# Reading a minibinder's interface with a minor capsid protein

The target is a minor capsid protein from Lactobacillaceae: MAVKVTYGGRFPDDLISKARIERANYDLANQVMSDMDQFVPYKNGPLSQSAHIAANGKTIIYTPPYAKAQFYGFINGHRIRNYTRTEHPKATRRWDLRAKSLYLSSWQKLTADLILRGGPHGS

The starting binder has 64 residues: PPHIDINQRFGGIFKPDGSPPTPEEYIEALYKLLENMDLSKEERKRIRDKFGEVNINFEFEDDQ

The predicted pose of the binder on its target:
Amino acid sequence: MAVKVTYGGRFPDDLISKARIERANYDLANQVMSDMDQFVPYKNGPLSQSAHIAANGKTIIYTPPYAKAQFYGFINGHRIRNYTRTEHPKATRRWDLRAKSLYLSSWQKLTADLILRGGPHGS
Amino acid sequence: PPHIDINQRFGGIFKPDGSPPTPEEYIEALYKLLENMDLSKEERKRIRDKFGEVNINFEFEDDQ
């Protein structure tokens, strides 16, 4: 559906305030983290359980020392071929890209809802 | 450790540095988001009325 959006006069700056943008980022980051979890390798849980949002409110971090190897699928120059899939049957490398391939449209819709919810009256 | 920045990895309306959008960027974001939504006639009226209070105007194609 085509739509045209314009504004007249002075833009209502509270719609683009730092606080609103930071809150929307944080809410989106939580959703992304949740959607990725099913693809994160899970043996006893430390990798999944380490997931958190950094102080900037928009960066998701996995902390175990082996997280980089699992994420990129390499250790010491060798490809990791066998991911433990007992708890997370869809575990894979680059779980951010796997989740993106499935959920990008829903993340865009959430962003719209966050923006519209934050409209001129904050409701 | 892997650091996944949602603004850099997934695009969207948020700037990579986390700064607020400009008014023009906000308006562009609204336009793009609304194009992908299946809004009822009543939802369109609510959006027009709510944002019209602050002089942000929506023209939906099938309002013609």

The site combines exposed strand edges with largely hydrophobic helical surfaces. One binder strand pairs around target Ile60, another runs along target Ala2 to Thr6, and the intervening helices and loops cover nonpolar side chains. All structures, gains, losses and ties described here are computed, not measured.

## Leu30Phe/Asn55Glu/Asn57Val

What does Leu30Phe/Asn55Glu/Asn57Val do to the starting binder? It ranks worse. Binder Leu30 originally touches target Leu116, while Asn55 and Asn57 make backbone hydrogen bonds to target Gly8 and Thr6. The variant cannot be placed reliably, so crowding by the ring is only a possibility.

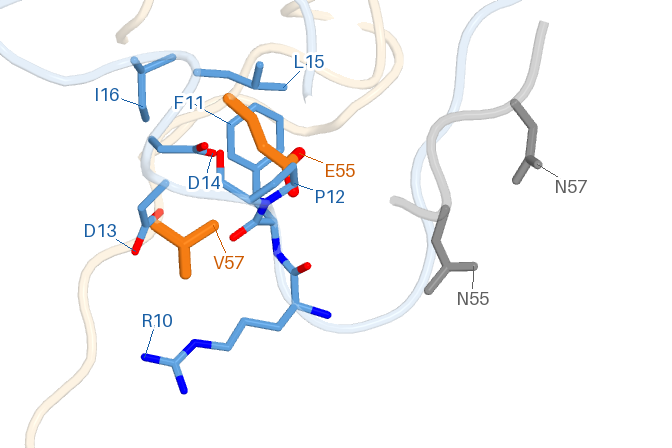
Asn55Glu/Asn57Val overlaid on the earlier pose near target Phe11 and Pro12, with old side chains gray, new ones orange and target residues blue. Dashes in these pictures mark polar contacts in a single prediction; the text counts only contacts that most of the models share.

## Ile13Phe/Asn55Gly

How does Ile13Phe/Asn55Gly fare? It is a poorer predicted binder, with no dependable placement. The pair enlarges a side chain touching target Ile115 and loosens the backbone beside target Gly8, but this trial cannot separate their effects.

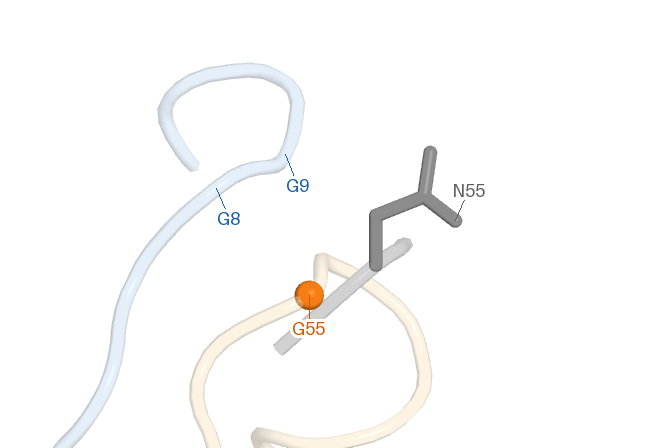
Asn55Gly beside target Gly8 and Gly9.

## Ile4Arg/Asn7Gln

What about Ile4Arg/Asn7Gln? It is expected to hurt. Binder Ile4 nestles against target Met36, Tyr62 and Phe71, and Asn7 hydrogen-bonds to target Asn25. The new geometry is uncertain, but a charge plausibly suits that greasy pocket poorly.

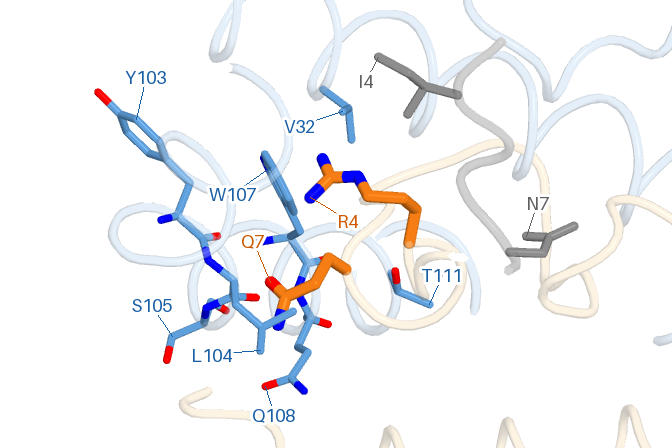
Ile4Arg/Asn7Gln overlaid on the earlier pose, with target Val32 and Trp107.

## Asn36Ser/Asn55Gly/Phe58Ile

Where does Asn36Ser/Asn55Gly/Phe58Ile land? It ranks far better and becomes the current lead. In the binder's second helix, Ser36 hydrogen-bonds to target Gln108, where asparagine had no steady partner. Gly55 gives up the backbone bond to target Gly8, while Ile58, a good strand former, keeps the contact with target Val5. No single mutation can claim the credit.

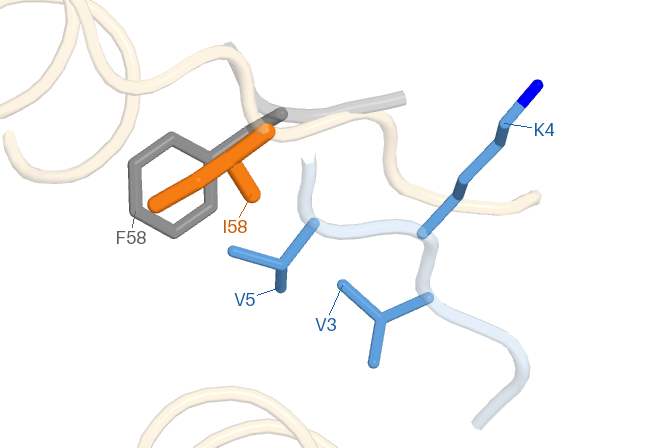
Phe58Ile beside target Val3 to Val5, with the old binder overlaid on the new pose.

## Ile13Phe/Gly55Thr

What happens when this lead takes Ile13Phe/Gly55Thr? It ranks far worse, and its position is unresolved. Binder Gly55 only grazes target Thr6 to Gly8, so branched threonine might strain the binder's loop, though the mutation beside target Ile115 confounds that reading.

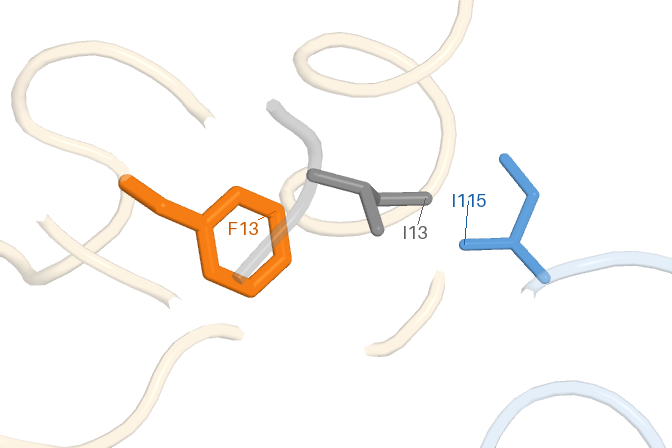
Ile13Phe overlaid on the earlier pose beside target Ile115.

## Glu53Trp/Ile56Val/Asn57Leu

How does Glu53Trp/Ile56Val/Asn57Leu compare? It is predicted to be strongly deleterious. Binder position 53 stays peripheral, Val56 still touches target Pro12, and Leu57 keeps the backbone bond to target Thr6. These contacts do not explain the drop.

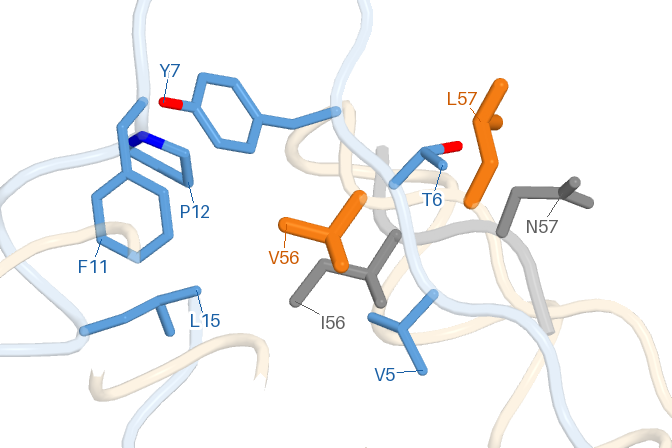
Ile56Val/Asn57Leu near target Thr6 and Pro12.

## Pro20Ser/Phe60Tyr

What would you expect from Pro20Ser/Phe60Tyr? It is predicted to be neutral and is not kept. Binder Ser20 trades proline's packing against target Lys18 for hydrogen bonds to the backbone of target Ile16 and Lys18. Tyr60 covers target Met1 and Val3 as phenylalanine did.

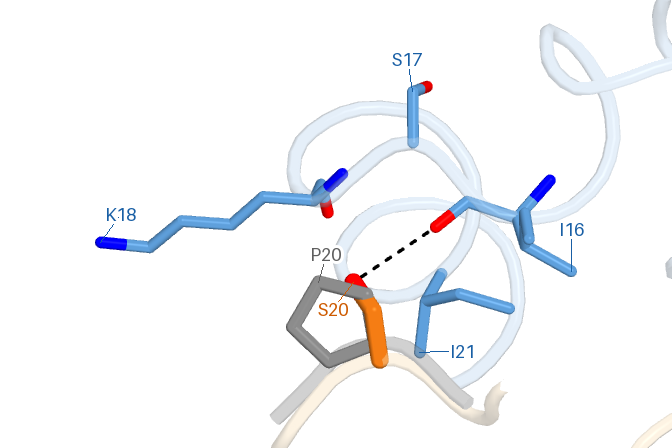
Pro20Ser beside target Ile16 and Lys18.

## Tyr26His/Lys50Ile/Ile58Arg

And Tyr26His/Lys50Ile/Ile58Arg? This is a much poorer predicted binder, lacking a trustworthy pose. In the current lead, Tyr26 covers target Phe11, Leu15, Ile16 and Ile115, Lys50 pairs with target Asp113, and Ile58 meets target Val5. A smaller ring, a lost salt bridge or a buried charge could each contribute.

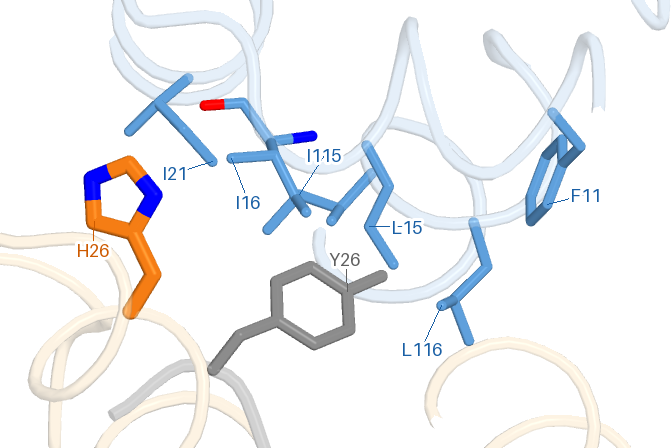
Tyr26His among target Phe11, Leu15, Ile16 and Ile115.

## Ile6Val/Arg9Phe

What does Ile6Val/Arg9Phe do in the binder's first helix? The ranking hardly moves, and the current lead stays. Val6 retains the backbone bond to target Lys58. Phe9 replaces a salt bridge to target Asp96 with packing against target Lys100 and Trp107, and removes a like charge near target Arg94, perhaps an even trade.

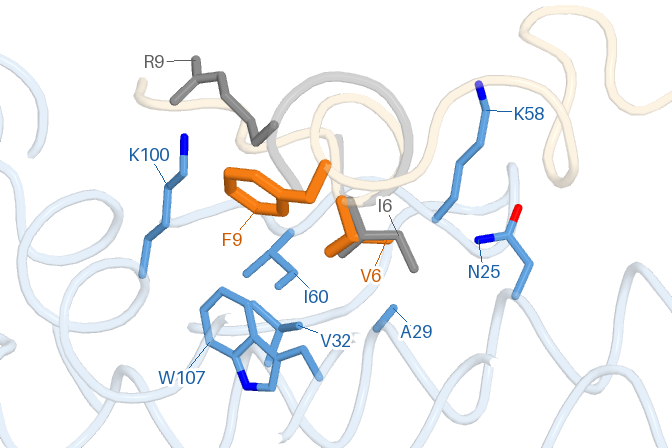
Ile6Val/Arg9Phe with target Val32, Lys58, Lys100 and Trp107.

## Phe14Val

How does the binder respond to Phe14Val? It ranks about the same, so phenylalanine stays. The smaller loop residue still reaches target Ile21 and meets target Asn25 instead of Ala24 and Ile115, suggesting that a ring is optional here.

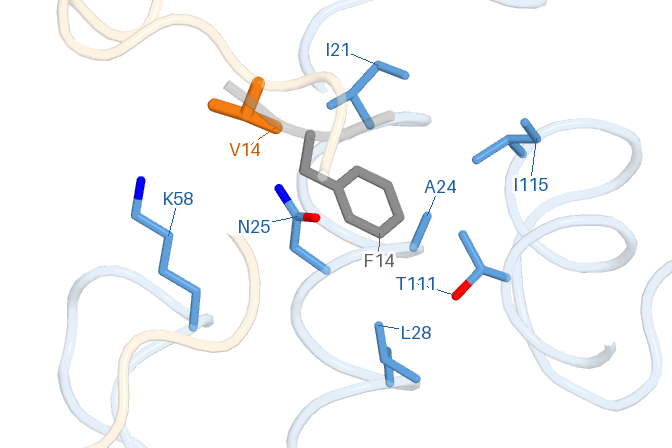
Phe14Val near target Ile21, Ala24 and Asn25.

## Glu59Trp

What follows from Glu59Trp? No real change is predicted, and it is set aside. Either residue lies against target Lys4 and bonds to its backbone, a strand pairing that needs no particular side chain.

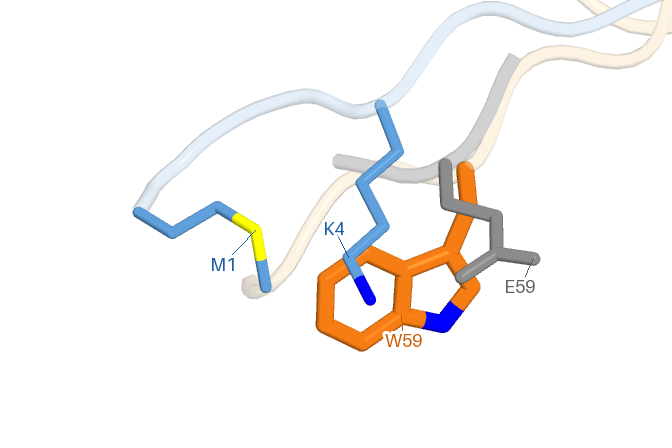
Glu59Trp with target Met1 and Lys4.

## Ile27Gly/Ser36Tyr/Glu53Gln

Where would you place Ile27Gly/Ser36Tyr/Glu53Gln? It is expected to hurt badly. No reliable arrangement emerges, but glycine removes the binder side chain covering target Val5, Tyr7 and Phe11 and may weaken the helix. Tyrosine may also be too large to reproduce serine's bond to target Gln108.

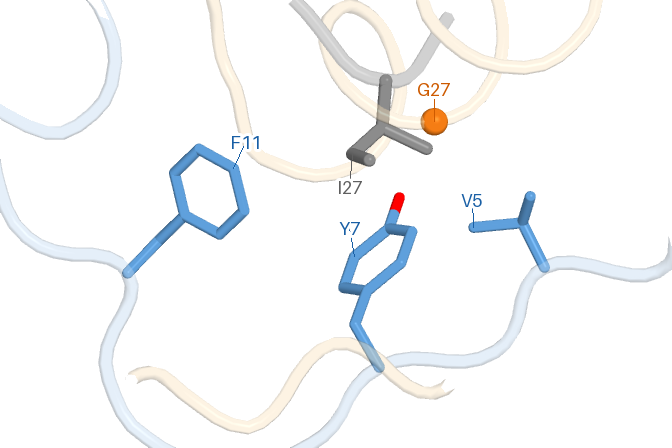
Ile27Gly facing target Val5, Tyr7 and Phe11.

## Ile13Ala/Pro16Asp/Tyr26Arg

What about Ile13Ala/Pro16Asp/Tyr26Arg? It ranks far worse, with its contacts undetermined. Alanine offers less to target Ile115, aspartate alters the binder loop bonded to target Lys58, and arginine brings charge toward target Phe11 and Leu15. Any of these might be costly.

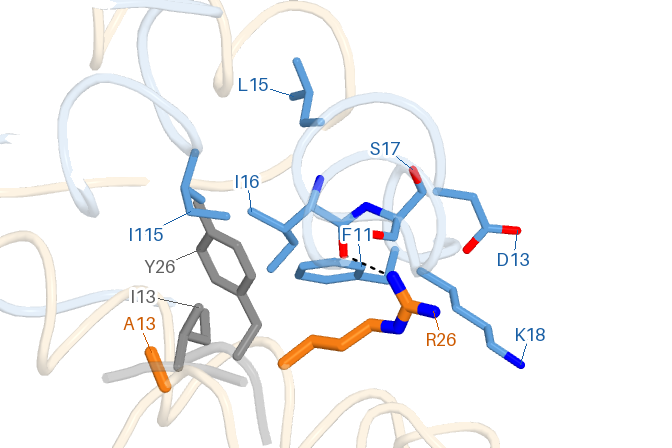
Ile13Ala/Tyr26Arg with target Phe11, Leu15 and Ile115.

## Leu30Arg

What does Leu30Arg do alone? The predicted effect is strongly deleterious. Leucine in the binder's second helix rests against target Val5. Although the variant has no settled pose, the likely problem is a long, charged side chain in nonpolar surroundings.

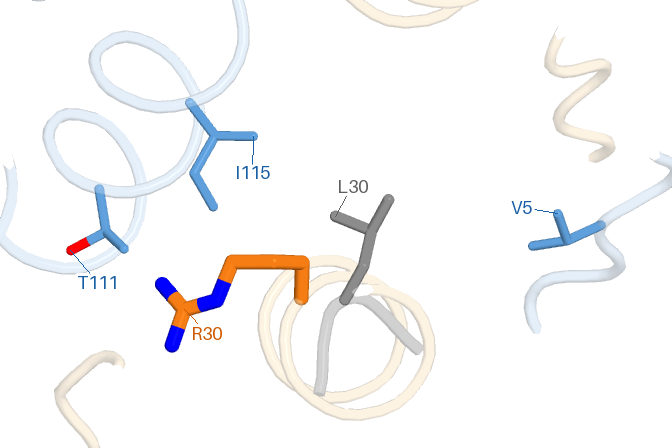
Leu30Arg near target Val5, Thr111 and Ile115.

## Pro20Val/Asp38Lys

How does Pro20Val/Asp38Lys fare? It is expected to help and becomes the current lead. Binder Val20 keeps the contact with target Lys18 and adds target Ile16, whereas position 38 only brushes target Lys109 before and after. Added hydrophobic packing is a plausible cause, though neither mutation is tested alone.

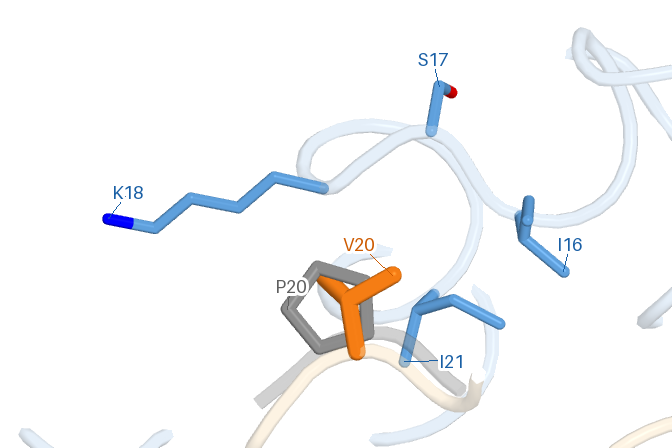
Pro20Val beside target Ile16 and Lys18.

## Ile13Phe

What does Ile13Phe do by itself? It gives a better predicted binder and is carried forward. The ring spans target Thr111 and Ile115, where isoleucine reached only Ile115, so wider coverage probably helps. The earlier losses involving this mutation may reflect its partners at binder position 55 or the different backgrounds.

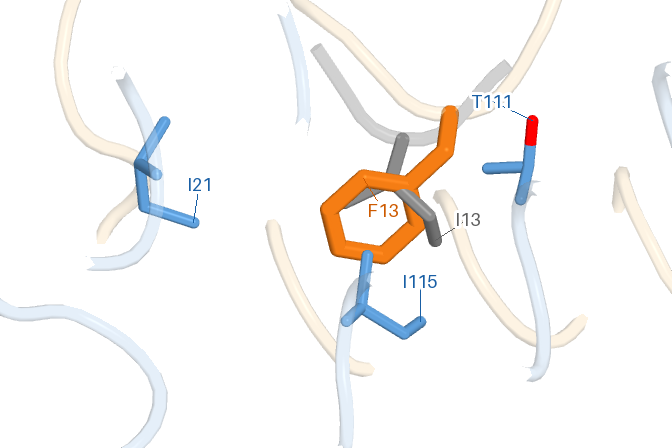
Ile13Phe with target Ile21, Thr111 and Ile115.

## Arg44Ile

What happens with Arg44Ile in the binder's third helix? It ranks far worse. Arginine lies against target Met1, which isoleucine scarcely reaches. Side-chain length may matter, although contacts also shift elsewhere.

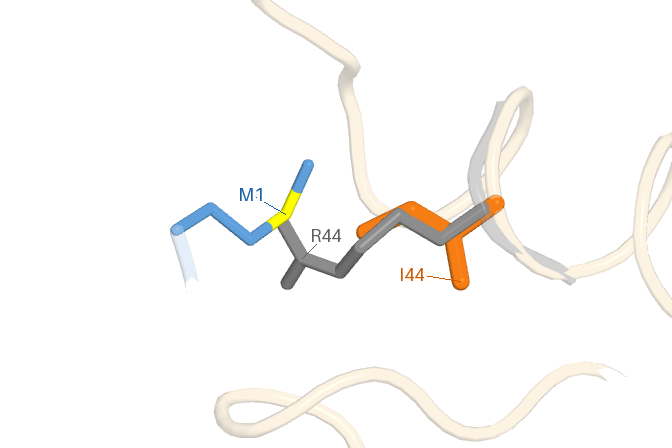
Arg44Ile beside target Met1.

## What this target wants from a binder

The best design carries Ile13Phe/Pro20Val/Asn36Ser/Asp38Lys/Asn55Gly/Phe58Ile and ranks far better than the start: PPHIDINQRFGGFFKPDGSVPTPEEYIEALYKLLESMKLSKEERKRIRDKFGEVGINIEFEDDQ

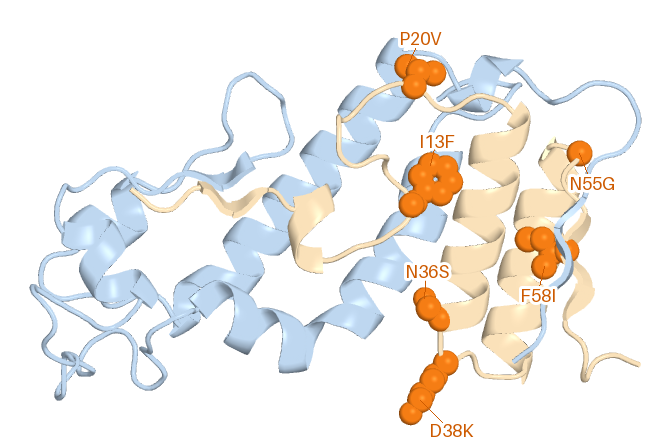
The final complex, with the target pale blue, the binder pale orange and mutated side chains as orange spheres.

The predictions favor backbone pairing at both target strand edges, through binder positions 2, 4 and 6 and positions 57, 59 and 61. They also favor nonpolar packing from binder Ile4, Tyr26, Ile27, Leu30 and Ile58, an aromatic ring at 13, and the long Arg44 against target Met1. Binder Val20, hydrogen-bonding Ser36, Lys38 and flexible Gly55 are supported only in combination, while positions 14 and 59 tolerate the size changes tried.

The clearest things to avoid are arginine at binder position 30 and isoleucine at 44. Combined mutations also caution against charge at 4, 26 or 58 and against stripping the side chain from 27.